Mutations in a minibinder designed against an Ariadne domain-containing protein

The target was an Ariadne domain-containing protein from Acariformes.

Target sequence: MNAREALKKYLFYYERWENHARSLRLEAQTLEQIKTRIHEKVMSNKGTWIDWQYLLDAASLLAKCRYTLQYTYPYAYYMESSRKQLFEYQQAQLEAEIENLSWKIERAETTDRGELENQMDIAEKRRSTLLKDFLSS

Starting binder sequence: ERRYTEEEALEIIRRLTERMGEYAGLVLAYGSRDAERRFERRYRLIKEIYRAYESGDEEAAQRLLREAERLV

The two are predicted to dock like this:
């Protein structure tokens, strides 16, 4: 395998890191839109800041989950193969929960609060499990 | 000025990408902003080396590999 082919292989594996980096940038815009909408609701007496805090918590957790998952891909590239299959399964599980959380945040106006908070709990547990396996290695 | 064989280039690339994995680990463990910057710098360099090889620009590839060796 020559240097060109090795670089191509590495960069192909790395595409997942870039995809999450792009999603984080786009979702930062969504977070700012959420803050603006909460401000408008509070100023129009449609609840207090505390009533809407869970949306900010959801957006913050989504970003945290993407940031964690993003950096696991370059870390896992050199992971020992006996561990790698389980770790990649955990990455896939967190990715699925990230997308579900993202979908619910985009539809927060029609998503039940309890449903959103349940998805947040699931996503955080998946993130925590992935980090625990990382830290134990 | 130093010129690298194919085997030496492969070893530099392997060590550089291994270093990037280590920085990713520091980001995961500590949220290190310094590790983020070091990771991104090396990632950009890897893409530049690949583009040099893809365009057949051997002198650019050698120059970039010398930079990469300093970062391993």
């Amino acid at each position: 395998m020559n240097a060109r082919e090795a670089l191509k292989k590495y960069l192909f594996y790395y595409e997942r890191w870039e995809n999450h980096a792009r999603s984080l940038r786009l979702e930062a815009q969504t977070l700012e839109q959420i803050k603006t909408r909460i401000h408008e609701k509070v100023m129009s007496n449609k609840g207090t800041w505390i009533d809407w805090q869970y949306l900010l918590d959801a957006a913050s957790l989504l970003a945290k989950c993407r940031y964690t998952l993003q950096y696991t891909y370059p870390y896992a590239y050199y992971m020992e193969s006996s561990r790698k299959q389980l770790f990649e399964y955990q990455q896939a599980q967190l990715e699925a929960e990230i997308e579900n959380l993202s979908w619910k945040i985009e539809r927060a106006e029609t998503t039940d609060r309890g449903e959103l908070e349940n998805q947040m709990d699931i996503a955080e547990k998946r993130r925590s499990t992935l980090l625990k396996d990382f830290l134990s290695s | 000025e130093r010129r690298y064989t194919e085997e030496e280039a492969l070893e530099i690339i392997r060590r550089l990408t291994e270093r990037m994995g280590e920085y990713a680990g520091l980001v995961l463990a500590y949220g290190s902003r310094d590790a983020e910057r070091r990771f991104e710098r090396r990632y950009r360099l890897i893409k530049e080396i690949y583009r040099a090889y893809e365009s057949g620009d051997e002198e650019a590839a050698q120059r970039l590999l010398r930079e990469a060796e300093r970062l391993v």

All complexes were modelled, and all binding outcomes were predicted from them rather than measured.

With A to M at position 24 engineered into the binder, the target was predicted to find it a much looser partner. In helix 1, M24 met target Y71, P74 and Y75 as alanine had, but binder T17 lost target Y78 and binder L28 lost target Y75. The longer side chain may have wedged the helix away. The starting sequence remained the working design.

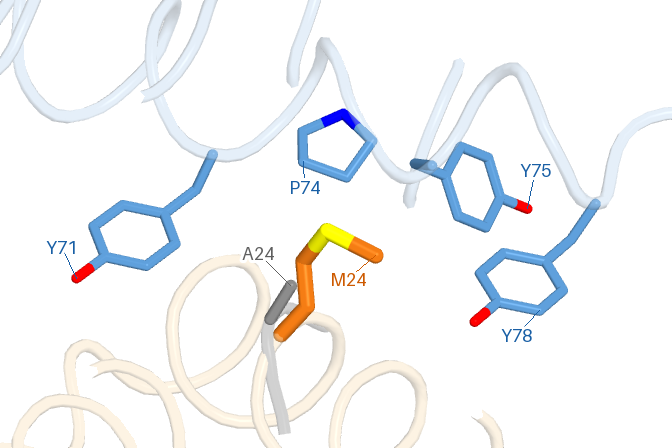
A to M at position 24, with the old side chain gray, the new one orange, and target Y71, P74, Y75 and Y78 blue. Here and below, any dashes link polar atoms that lie close in one sampled model; a bond that most other predictions lack is treated as absent in the text.

Benchmarked against the working design, the variant with R to E at position 44 ranked higher for predicted binding. Neither residue at this helix 2 position touched the target consistently, so the contacts did not explain the gain. The mutation was carried forward.

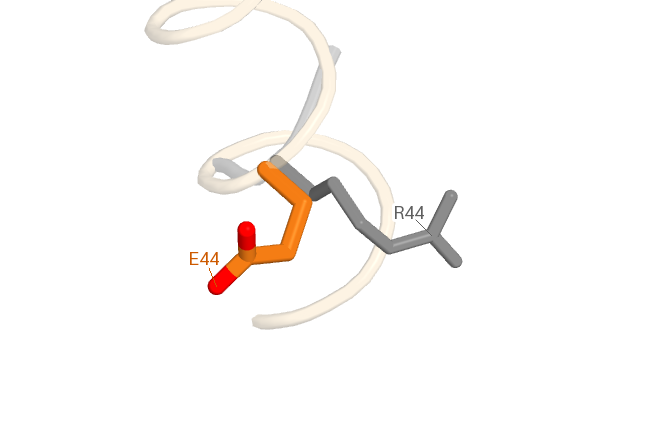
R to E at position 44, with no target residue near enough to draw.

Bearing L to M at position 10, E to K at 36 and Y to F at 53, the binder was predicted to bind far less strongly. M10 added target M1, and F53 kept the tyrosine's contacts. K36 still lay against target Y67 but lacked the glutamate's hydrogen bond, and binder Y50 lost target R4. The missing bond was a plausible cause, though not an isolated one.

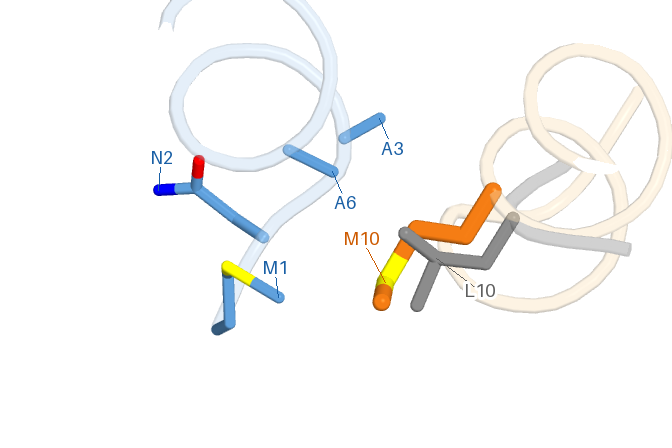
L to M at position 10, with target M1, N2, A3 and A6.

For I to F at position 13, the computed outcome was a binder likely looser than the working design. The ring kept target A3 and L7 and also reached Y10, suggesting that extra bulk fitted poorly here despite the added contact.

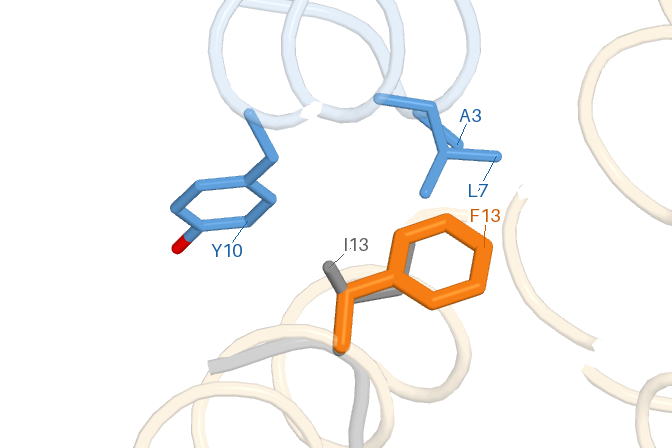
I to F at position 13, with target A3, L7 and Y10.

With E to V at position 40 built in, the target was expected to find the binder an essentially unchanged partner. Both side chains rested on target W17, so the charge appeared dispensable. E40 was retained.

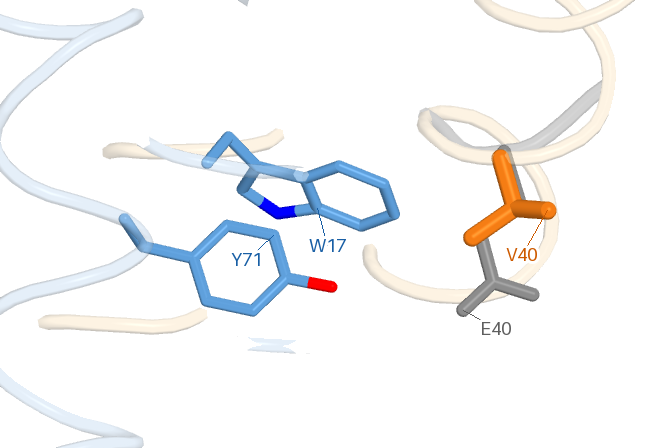
E to V at position 40, with target W17 and Y71.

Compared with the working design, the variant with Y to I at position 50 ranked lower for predicted binding. The helix 2 tyrosine had spanned target R4, L7, K8 and L11, whereas isoleucine reached only the leucines. A new salt bridge from binder E54 to target K8 apparently did not compensate.

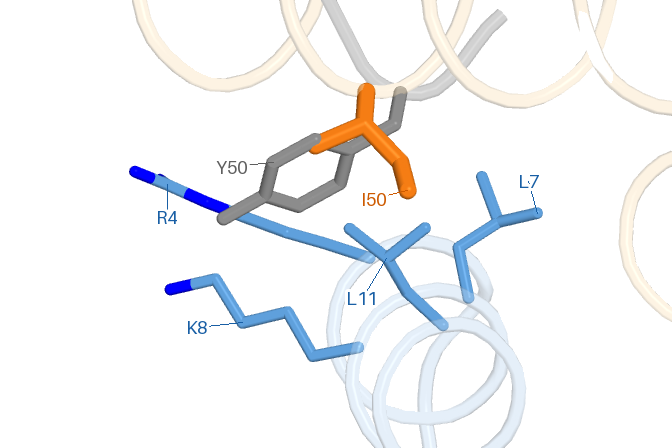
Y to I at position 50, with target R4, L7, K8 and L11.

Carrying I to V at position 13, G to V at 21 and E to M at 40, the binder was modelled as binding much less strongly. V13 lost target A3, while M40 stayed on target W17. V21 pressed against target P74, Y75 and F134, where glycine had made little contact. Despite some new packing elsewhere, binder E6 and T17 lost their hydrogen bonds to target A3 and Y78, respectively, perhaps because helix 1 had shifted.

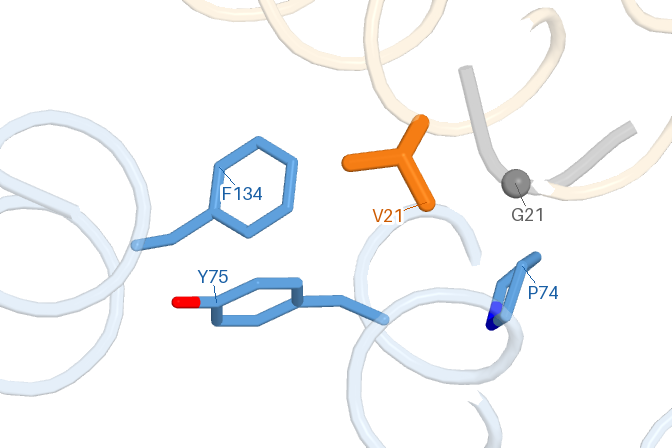
G to V at position 21, with target P74, Y75 and F134.

For G to P at position 25, L to T at 28 and Y to F at 43, the prediction was a far looser binder. The variant could not be placed reliably on the target. Previously, L28 had nestled among target T68, Y71, T72, Y75 and F134, and Y43 had hydrogen-bonded to target E18. Reduced hydrophobic bulk, the missing hydroxyl or a proline within helix 1 could each have contributed.

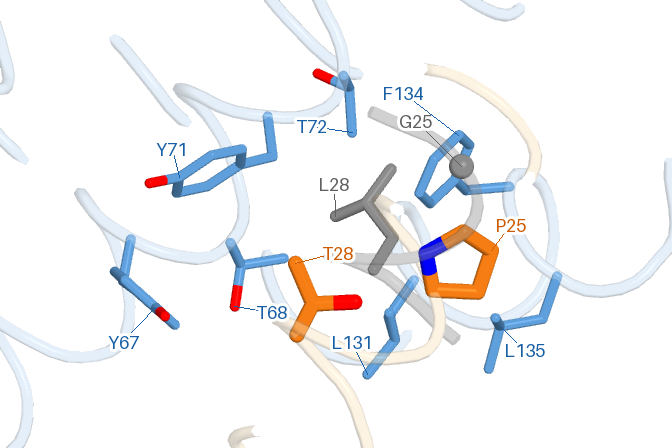
L to T at position 28 and G to P at 25, with target residues including T68, Y71, T72 and F134.

With G to V at position 21, L to V at 28 and K to Y at 47 introduced, the target was predicted to find the binder a much looser partner. V21 touched target Y75, and V28 exchanged all of leucine's contacts for target L131. Y47 gained target Y14 but forfeited the salt bridge to target E18. Binder T17 again lost its hydrogen bond to target Y78. These losses seemingly outweighed gains elsewhere, though no single mutation could be blamed.

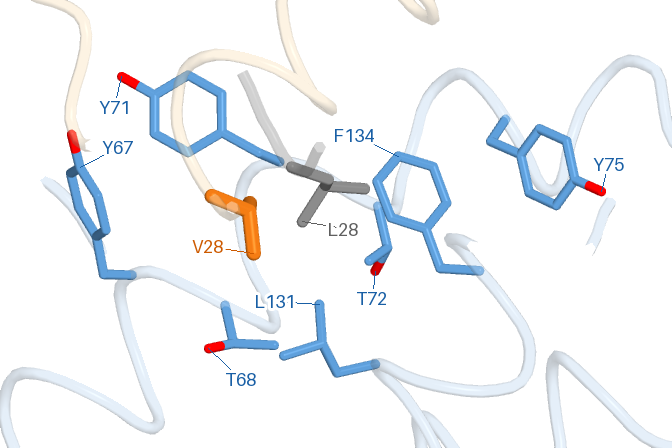
L to V at position 28, with target residues including Y71, Y75, L131 and F134.

Set against the working design, the variant with A to V at position 29, E to K at 40 and E to D at 54 ranked about equally for predicted binding. V29 and K40 kept target F134 and W17, respectively. D54 formed a salt bridge with target R4, and binder E36 gained a hydrogen bond to target Y71. Binder A24 and L28 lost target Y75, possibly offsetting this. The mutations were not adopted.

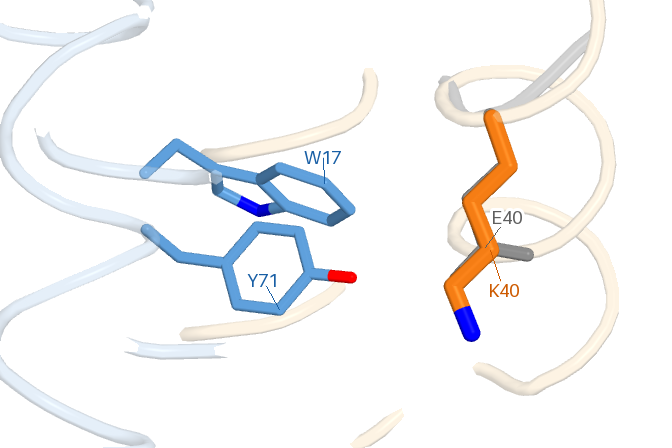
E to K at position 40, with target W17 and Y71.

Bearing E to R at position 6, R to L at 14 and E to P at 54, the binder was expected to bind far less strongly. No dependable complex emerged, leaving the new contacts unknown. E6 had hydrogen-bonded to the backbone of target A3, a role arginine might fill poorly, and proline may have disturbed helix 2.

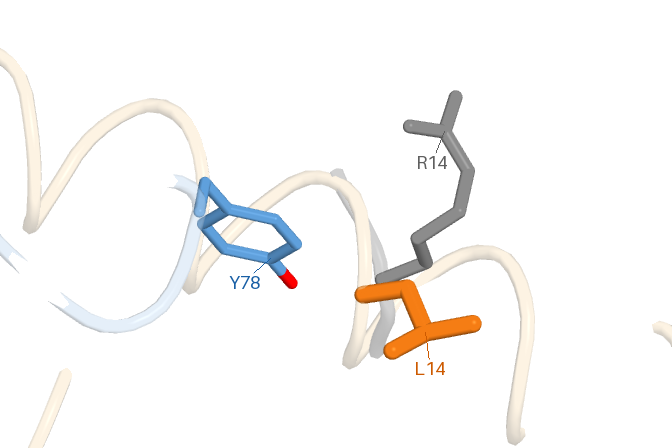
R to L at position 14, laid onto the earlier design's pose, with target Y78.

For T to P at position 17, G to S at 21 and I to M at 46, the computed outcome was a binder likely tighter than the working design. P17 stayed against target Y10 and Y78 without threonine's hydrogen bond, while the backbone of binder E18 gained one to Y78. S21 hydrogen-bonded to the backbone of target P74 and touched Y78. In helix 2, the flexible M46 kept target L7 and L11 and added Y10. The new bonds and packing may both have helped, but their shares were not separable. All three mutations entered the working design.

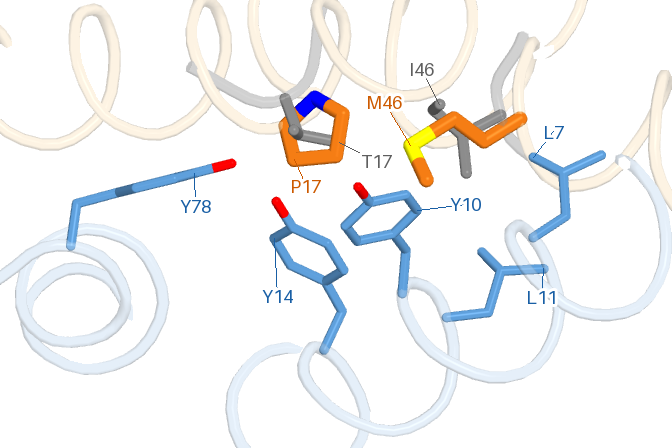
I to M at position 46 and T to P at 17, with target L7, Y10, L11, Y14 and Y78.

With Y to L at position 50 engineered in, the target was predicted to find the binder a comparable partner. Leucine lost target R4, and binder K47 lost its salt bridge to target E18. Unlike isoleucine earlier, however, leucine reached target K8 as well as L7 and L11, which may explain why it was tolerated. Y50 was retained.

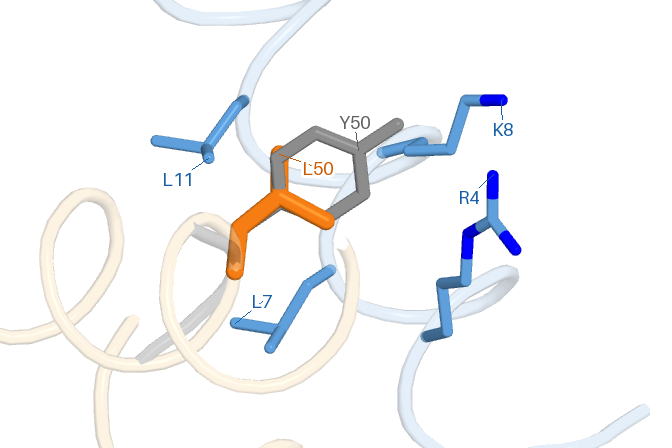
Y to L at position 50, with target R4, L7, K8 and L11.

Benchmarked against the working design, the variant with I to V at position 13 ranked about equally for predicted binding. Valine held target L7 and Y10, while both it and binder L10 lost target A3, and binder P17 gained target Y14. A smaller aliphatic residue seemed sufficient, but I13 stayed.

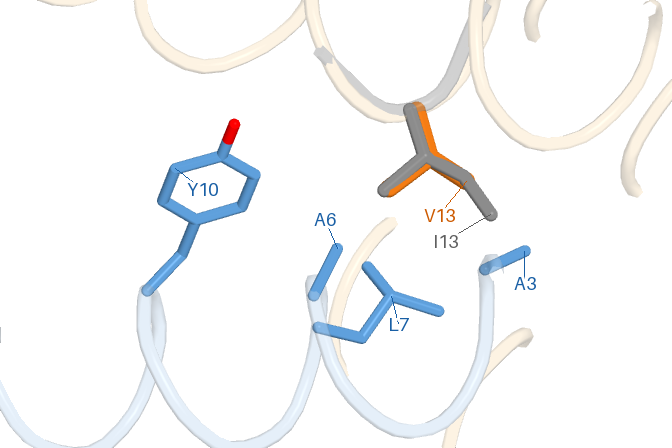
I to V at position 13, with target A3, A6, L7 and Y10.

Carrying E to Q at position 18, F to L at 39 and Y to Q at 53, the binder was predicted to bind much less strongly. Q18 lost the backbone hydrogen bond to target Y78, L39 no longer reached target Y14, and Q53 kept target R4 but lost A3 and L7. Removing two aromatic rings probably thinned the hydrophobic packing, although neither change was tested alone.

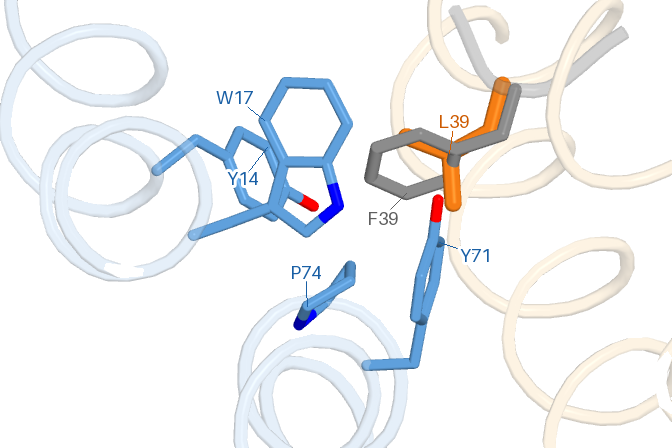
F to L at position 39, with target Y14, W17, Y71 and P74.

For G to Y at position 25, L to F at 28 and F to Y at 39, the prediction was a far looser binder whose placement was uncertain. G25 had only grazed target Y75 and F134, while L28 and F39 had already made extensive contact around target Y71. Enlarging all three may have overcrowded this region.

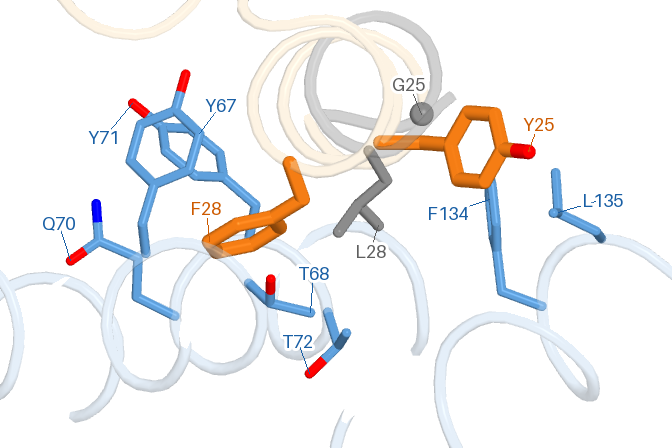
L to F at position 28 and G to Y at 25, laid onto the earlier design's pose, with target residues including T68, Y71, T72 and F134.

With I to K at position 13, A to L at 24 and G to S at 25 introduced, the target was expected to find the binder a much looser partner. The model gave no trustworthy arrangement. Lysine would have brought charge to target A3, L7 and Y10, and L24 may have been too large, as methionine had seemed to be.

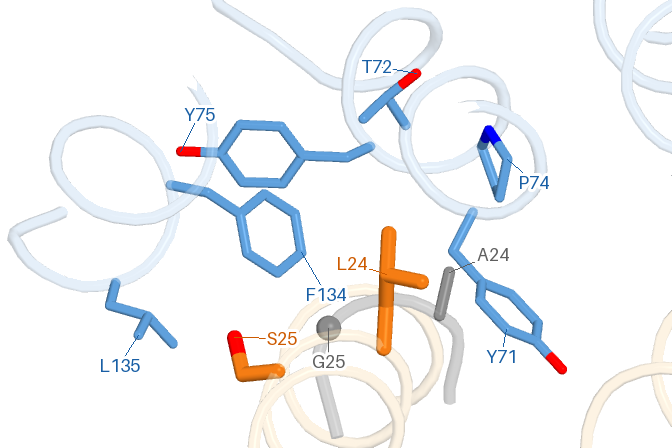
A to L at position 24 and G to S at 25, with target residues including Y71, P74, Y75 and F134.

Compared with the working design, the variant with P to Y at position 17 ranked far lower for predicted binding. Tyrosine kept target Y10 and Y78 and added Y14 and Y77, but binder L28 lost target Y75 and binder A29 lost target F134. The ring may have levered the far end of helix 1 outward.

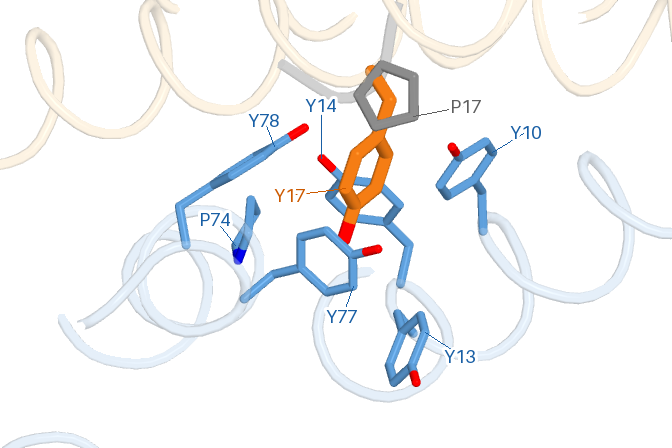
P to Y at position 17, with target residues including Y10, Y14, Y77 and Y78.

Bearing S to F at position 21, the binder was predicted to bind less strongly. Phenylalanine lay against target Y75 and Y78 but could not replace serine's hydrogen bond to the target P74 backbone. Binder A24 and A29 also lost target Y71 and F134, respectively, consistent with crowding.

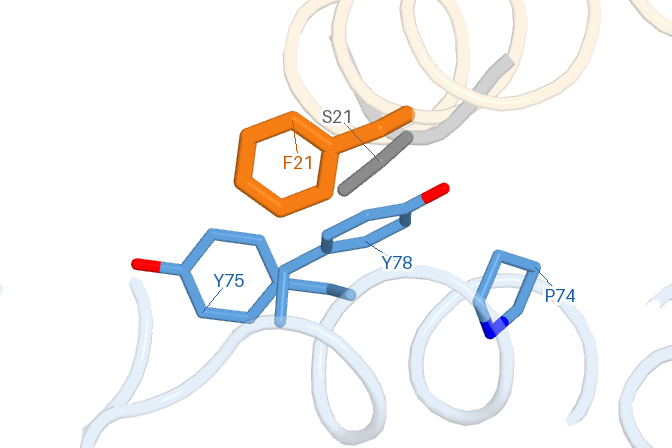
S to F at position 21, with target P74, Y75 and Y78.

The best design overall combined T to P at position 17, G to S at 21, R to E at 44 and I to M at 46. It ranked far above the start for predicted binding, and its interface was modelled with confidence.

Final binder sequence: ERRYTEEEALEIIRRLPERMSEYAGLVLAYGSRDAERRFERRYELMKEIYRAYESGDEEAAQRLLREAERLV

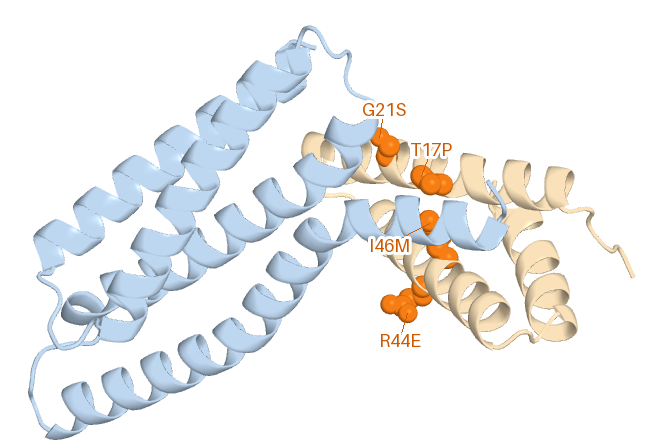
The final complex, with the target pale blue, the binder pale orange and the side chains that differ from the start as orange spheres.

On binder helix 1, the predictions favored compact residues facing the target's tyrosine-rich surface: isoleucine or valine at 13, alanine at 24, and proline at 17 with a hydrogen-bonding serine at 21, a pair tested only alongside M46. They also favored keeping G25, L28 between target Y71 and F134, and E6 at the target A3 backbone, although these were altered only in combinations.

On helix 2, the favored design presented aromatic F39, Y43 and Y53, hydrophobic M46, and tyrosine or equally leucine at 50 to the target stretch from A3 to E18. Binder E36 supplied a hydrogen bond to target Y67, position 40 tolerated varied chemistry, and glutamate was preferred to arginine at 44 without steady contact. The predictions disfavored bulky side chains at 13, 17, 21 and 24, even where these touched more of the target, often at the expense of contacts elsewhere along the helix.